Mutating a Minibinder Against a Desulfovibrio Helix-Turn-Helix Protein

A phenylalanine on one helix of the target, an HTH cro/C1-type domain-containing protein from Desulfovibrio, lay amid the surface covered by an 89-residue minibinder. All structures and changes in binding described here were predicted by computation, not measured.

Target sequence: MTIEKDPPLSAAVGAIISERRKRMGLTQAQLAEHLDITQDSLSRMEKGIIAPKFSRLQLIADTLGCSVADLFRQQDEPSEQLAKSIAEKISCLPLELQSLVIEQVESTVNTLKKISEK

Starting binder: SELDRLIREAAREARREVAKRYVISNEEFREAVRTITRVLKRRGLRPSEETLFKIILSVAAFVAEAGFEDDEEYFLEVLAEVVIENALQ

Here is the predicted structure of the unmutated complex.
């Protein structure tokens, strides 16, 4: 029986951290500072050479604007990833306030559509 | 149960495989398997032995690298949920 070759989970986690960091416009040095680790440690973590400690996962997720579960999930579509991140960020708000966030998102999207469709 | 038997068989194979590349305590490995079992039973999932092997190996390898200390069962359960979800897509 041949086991299908998959990247190690630590490599997948590292890739997710790297992608989310880059989307936020942060350098490795900047993210490492937020996490109170060395840049070399973050570089190794992003390459999958070391795994983040369980105790650090919540801070990593908070800094990257995602849930802890998102650190383990492969990303499908950027828009789907963004939607999940938004939902998680606003989940602590009363539903009334969540609706206001949705209205702001719709307004922003409509504005950006006009700019992109010249 | 049949699920328990398949899990034990898959865990034995995964224990041998993870030990080739990682150092993991018996307690850490056992906790990983218990967490996976709990999630599978709660979700009513019955994966094949091969799929169970992949799930256990992935979780155990990550635990070995990350270190499992203190009151970290919440994070282990999150990891197990996502690994199981990914394996059964």
């Amino acid at each position: 029986m041949t086991i299908e070759k998959d990247p190690p989970l630590s490599a997948a986690v590292g890739a997710i951290i790297s992608e989310r960091r880059k989307r936020m416009g942060l350098t490795q040095a900047q993210l490492a500072e937020h996490l109170d680790i060395t840049q070399d440690s973050l570089s190794r973590m992003e390459k999958g050479i070391i795994a983040p400690k369980f105790s650090r996962l919540q801070l990593i997720a908070d800094t990257l604007g995602c849930s802890v579960a998102d650190l383990f999930r492969q990303q499908d579509e950027p828009s789907e990833q963004l939607a999940k991140s938004i939902a998680e960020k606003i989940s602590c708000l009363p539903l009334e306030l969540q609706s206001l966030v949705i209205e702001q998102v719709e307004s922003t999207v409509n504005t950006l559509k006009k700019i992109s469709e010249k | 149960s049949e699920l328990d038997r398949l899990i034990r068989e898959a865990a034995r194979e995964a224990r041998r495989e993870v030990a080739k590349r990682y150092v993991i305590s018996n307690e850490e490995f056992r906790e990983a398997v218990r967490t996976i079992t709990r999630v599978l039973k709660r979700r009513g999932l019955r994966p094949s032995e091969e799929t169970l092997f992949k799930i256990i190996l992935s979780v155990a390898a990550f635990v070995a690298e990350a270190g499992f200390e203190d009151d970290e069962e919440y994070f282990l359960e999150v990891l197990a949920e996502v690994v199981i979800e990914n394996a059964l897509q």

That phenylalanine, Phe54, met the binder's third and fourth helices, as did the target's Leu9 and Phe72. Each variant was built from, and compared with, the best design so far, called the reference.

1. With alanine in place of Leu79, on the binder's fourth helix, predicted binding was better. Leucine had touched the target's Leu9, Phe54 and Phe72, whereas alanine reached only Phe72. The binder's Val83 gained contact with target Leu9, and its Val78 left target Phe72, suggesting that the smaller side chain let the helix settle differently. This variant became the reference.

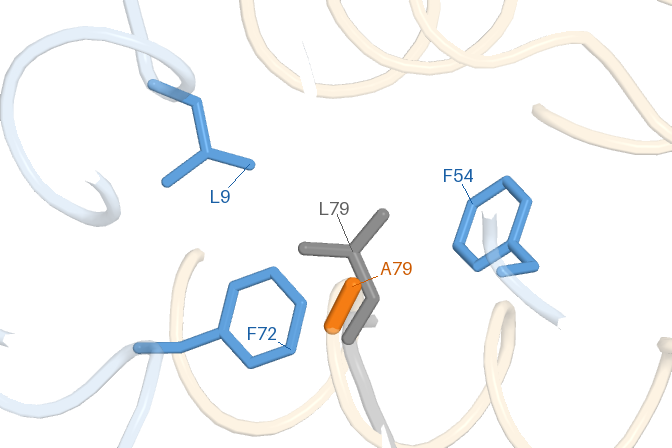
Alanine in place of Leu79 near target Leu9, Phe54 and Phe72, with the old side chain gray, the new one orange and target residues blue. In every panel, a dashed line is a polar contact in that particular model; the description keeps to bonds found in a majority of the models.

2. The model indicated that phenylalanine in place of Ser58, on the third helix, greatly weakened the interface. Serine had only grazed the target's Leu9. The variant could not be placed reliably, so its contacts were unknown, but a rigid ring may have fitted poorly there. It was discarded.

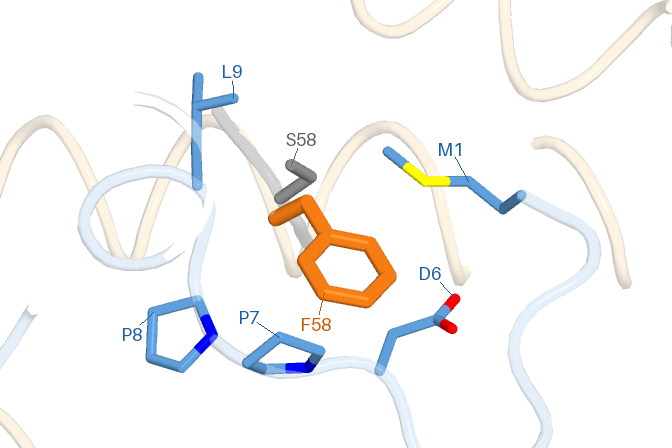
Phenylalanine in place of Ser58 near target Asp6, Pro7, Pro8 and Leu9.

3. Following substitution of alanine in place of Glu85, on the fourth helix, the complex showed severely impaired predicted binding and no dependable arrangement. Glutamate had formed a salt bridge with the target's Arg73, and losing that charge pair was a plausible cause. Glu85 was retained.

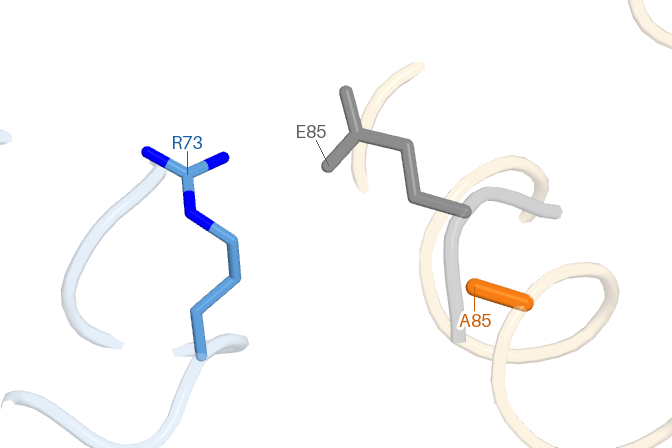
Alanine in place of Glu85 near target Arg73.

4. The form with leucine in place of Arg43 and arginine in place of Ser58 was predicted to grip the target more tightly. Position 43, on the second helix, made no lasting contact either way. Arg58 lay against the target's Leu9 and hydrogen-bonded to the backbone of its Pro7, as suits a long, flexible side chain with a polar tip. This offered a likely explanation, although neither mutation was tested alone. Both entered the reference.

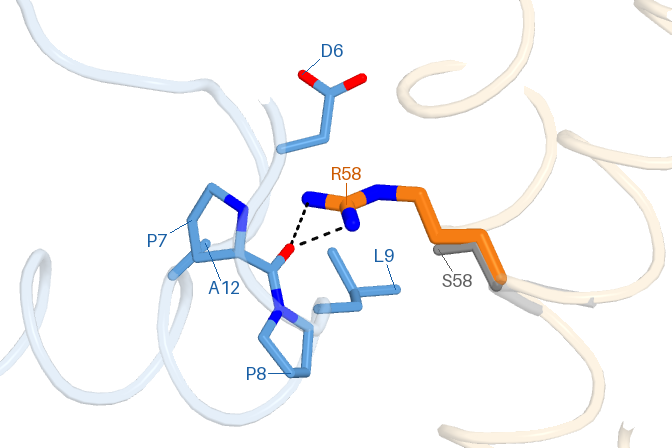
Arginine in place of Ser58 near target Asp6, Pro7 and Leu9.

5. The variant with lysine in place of Arg58, leucine in place of Phe62 and glutamine in place of Glu72 was computed to bind far less tightly than the reference. Besides the contacts of Arg58, it put at risk the third helix's Phe62, nestled among target Leu9, Ser10, Ala51, Pro52, Phe54 and Phe72, and a hydrogen bond from the fourth helix's Glu72 to the backbone of target Ser55. No trustworthy structure emerged to apportion blame, and all three were dropped.

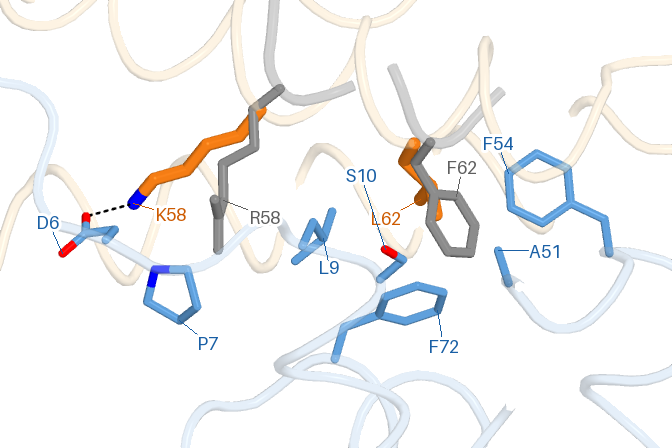
Leucine in place of Phe62 and lysine in place of Arg58 near target Pro7, Leu9, Phe54 and Phe72.

6. With serine in place of Arg58 and phenylalanine in place of the binder's Glu72, binding was expected to be much poorer, and the placement was uncertain. Serine was probably too short to reach target Pro7, and a phenyl ring could not hydrogen-bond to target Ser55. Because earlier designs had tolerated Ser58, suspicion fell more on the ring. The reference stood.

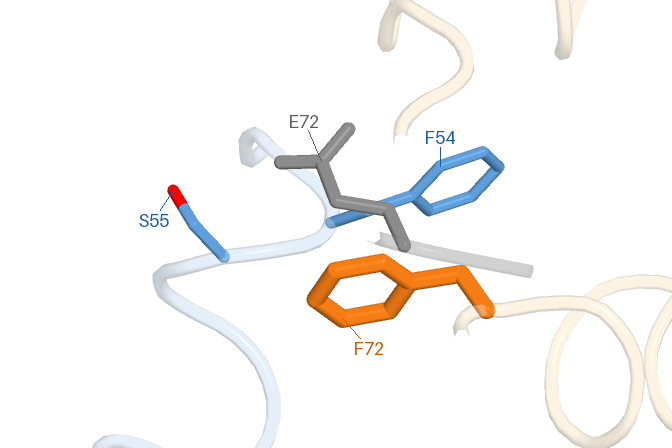
Phenylalanine in place of binder Glu72 near target Phe54 and Ser55.

7. In the model, lysine in place of the binder's Glu72 and isoleucine in place of Val82 sharply weakened the interface, leaving no credible complex. The first reversed a charge beside target Phe54 and Ser55; the second enlarged a fourth-helix residue resting on target Ala69, Phe72 and Arg73. Either might have been responsible, and neither was kept.

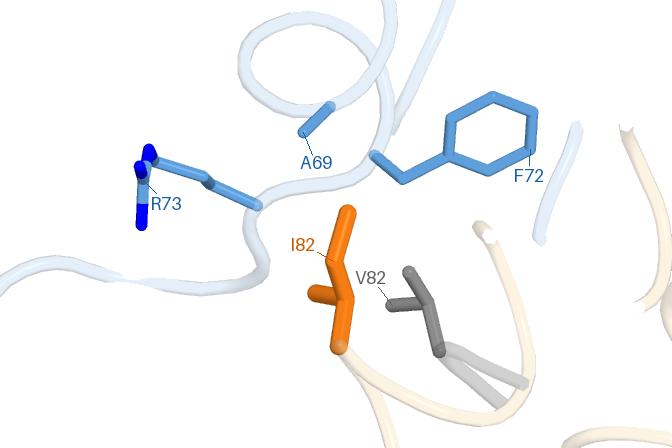
Isoleucine in place of Val82 near target Ala69, Phe72 and Arg73.

8. After introduction of phenylalanine in place of both Ala66 and Gly67, and tyrosine in place of Leu76, predicted binding was greatly impaired. The original residues, on the third helix, the following loop and the fourth helix, had all bordered the target's Phe54, the glycine only marginally. Three added rings may have crowded it, though no reliable structure showed this. The variant was set aside.

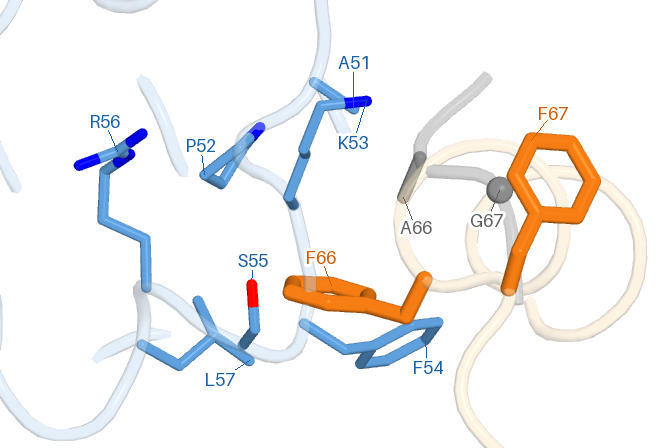
Phenylalanines in place of Ala66 and Gly67, laid onto the reference's pose, near target Lys53, Phe54 and Ser55.

9. The form with asparagine in place of Phe62 had a far weaker predicted grip and no well-defined position on the target. A small polar amide presumably could not fill the largely nonpolar space among target Leu9, Pro52, Phe54 and Phe72. This single mutation isolated the importance of the binder's Phe62, which was retained.

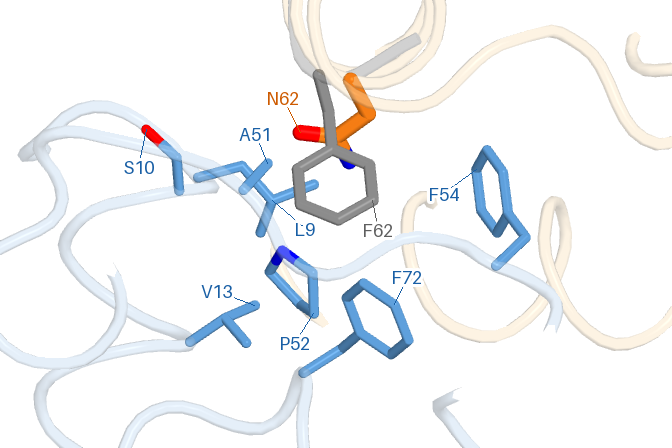
Asparagine in place of Phe62, laid onto the reference's pose, near target Leu9, Pro52, Phe54 and Phe72.

10. The variant with isoleucine in place of Arg58, valine in place of Ala66, leucine in place of Phe75 and glutamate in place of Ala79 was predicted to bind much less tightly. It removed the donor to target Pro7, added bulk beside target Phe54, shrank a fourth-helix residue touching target Phe54, Leu57, Gln58 and Val68, and introduced charge where alanine had met target Phe72. Without a dependable structure these effects could not be separated. None was adopted.

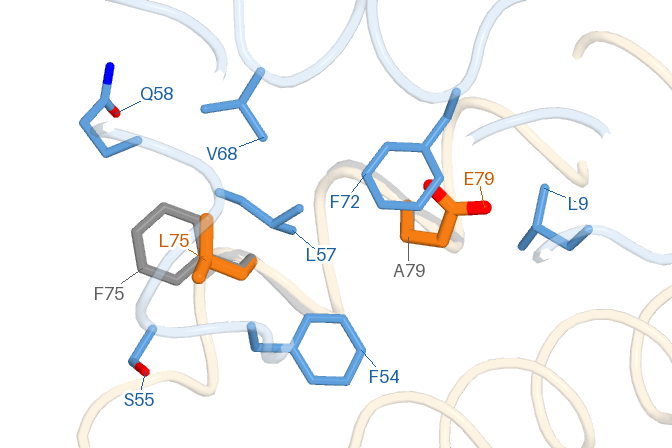
Leucine in place of Phe75 and glutamate in place of Ala79, laid onto the reference's pose, near target Phe54, Leu57, Val68 and Phe72.

11. With leucine in place of Glu49, aspartate in place of Glu72 and methionine in place of Phe75, the binder was expected to bind better. Flexible, nonpolar methionine kept all the ring's partners. Asp72 stayed against target Phe54 but lost target Ser55, so that hydrogen bond was evidently dispensable. On the third helix, position 49 made no persistent contact, but Glu50 and Leu57 now touched the target's Met1 and Ile3, respectively. The three mutations shared the credit and joined the reference.

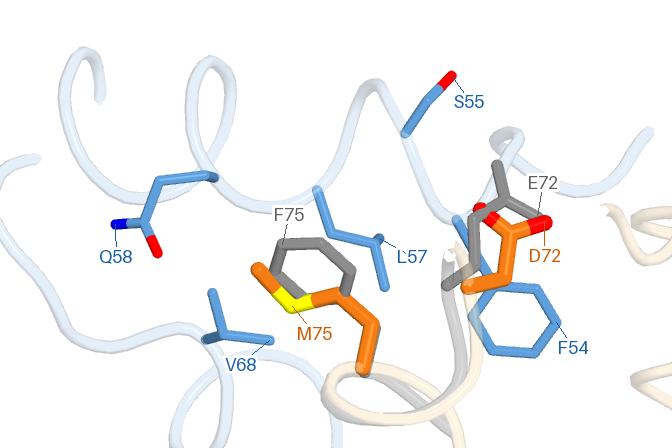
Methionine in place of Phe75 and aspartate in place of binder Glu72 near target Phe54, Ser55, Leu57 and Val68.

12. According to the model, alanine in place of Glu17 and leucine in place of Phe62 weakened the interface drastically, and no convincing complex formed. Glu17, on the first helix, had merely brushed the target's Met1, so loss of the extensively packed ring was the likelier cause. Both mutations were rejected.

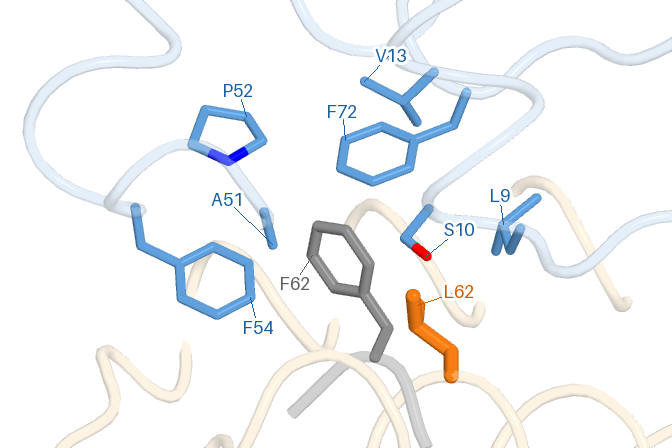
Leucine in place of Phe62 near target Leu9, Ala51, Phe54 and Phe72.

13. With tyrosine in place of Phe62, the complex showed essentially unchanged predicted binding. The ring kept its neighbors and added a hydrogen bond to the backbone of target Pro52, while the binder's contacts with target Met1 and Ile3 lapsed. Either aromatic residue apparently suited the position, and the reference kept phenylalanine.

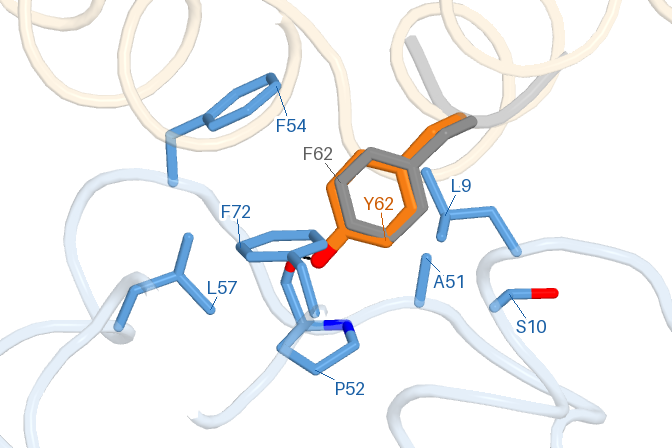
Tyrosine in place of Phe62 near target Leu9, Pro52, Phe54 and Phe72.

14. The form with arginine in place of Ala66 was computed to hold the target far less tightly, with no reliable placement. Alanine had sat against target Phe54, where a long, charged side chain probably lacked room. Variants 8 and 10, which also enlarged this residue, were consistent with that reading. Alanine remained.

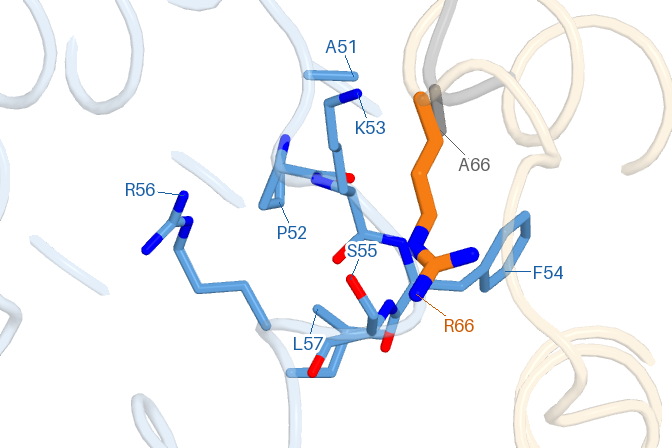
Arginine in place of Ala66, laid onto the reference's pose, near target Lys53, Phe54 and Arg56.

15. The variant with arginine in place of Lys54, isoleucine in place of Val59, glutamine in place of Glu65 and leucine in place of Phe68 was predicted to bind more tightly than the reference. On the third helix, Arg54 formed a salt bridge with target Asp6, where lysine had made no stable contact, and Arg58 also met that aspartate. Gln65 preserved a hydrogen bond to target Ser10 and added one to the backbone of target Ile49, plausibly because an amide can donate as well as accept. The loop's Leu68 still touched target Phe54, and position 59 stayed off the interface. All four were carried forward, their separate contributions unresolved.

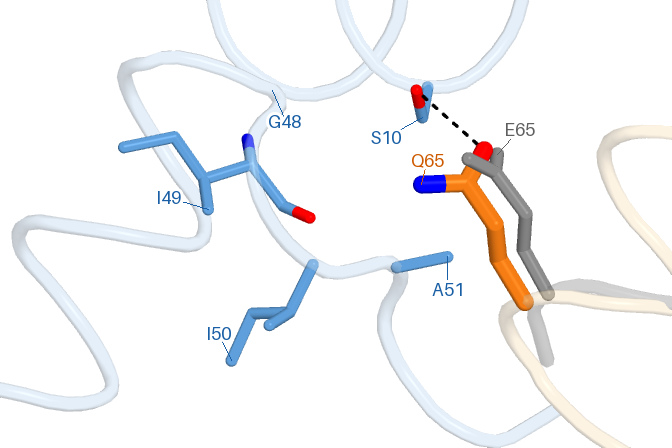
Glutamine in place of Glu65 near target Ser10 and Ile49.

16. With tryptophan in place of Glu13, tyrosine in place of Asp72 and glutamine in place of Val82, binding was predicted to be poorer. Position 13, on the first helix, lost its faint contact with target Met1, while Tyr72 remained against target Phe54. Gln82 kept target Phe72 and Arg73 but left Ala69, perhaps fitting less snugly than nonpolar valine. The binder's Met75 gained contact with target Leu57, but the reference stood.

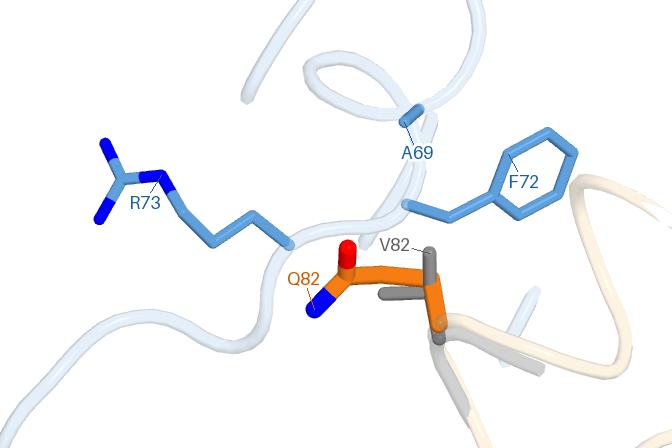
Glutamine in place of Val82 near target Ala69, Phe72 and Arg73.

The best design was variant 15, with a confidently modelled interface and predicted binding far better than at the start.

Final binder: SELDRLIREAAREARREVAKRYVISNEEFREAVRTITRVLKRLGLRPSLETLFRIILRIAAFVAQAGLEDDDEYMLEVAAEVVIENALQ

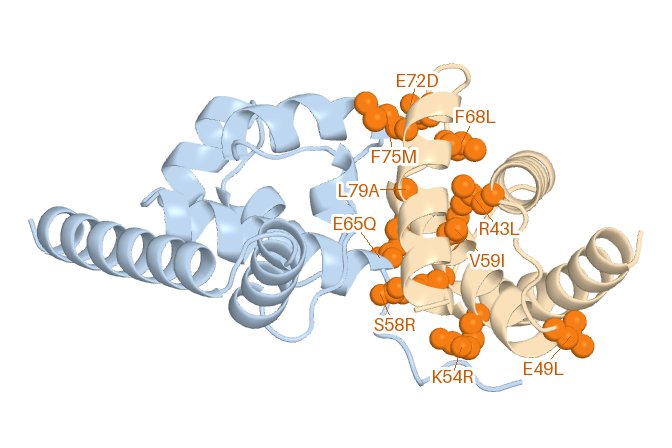
The final complex, with the target pale blue, the binder pale orange and side chains differing from the start as orange spheres.

The predictions favored a closely fitted nonpolar core around the target's Leu9, Phe54 and Phe72. On the binder, this meant phenylalanine or tyrosine at 62, alanine at 66 and 79, methionine or phenylalanine at 75, and valine at 82. At the rim, the favored combinations had arginines at binder positions 54 and 58 for target Asp6 and Pro7, glutamine at 65 for target Ser10 and Ile49, and an acidic residue at binder position 72. Glu85 was also worth keeping, although its salt bridge with target Arg73 was not among the final design's contacts. The predictions argued against losing the ring at 62, enlarging residue 66 or placing phenylalanine at 58.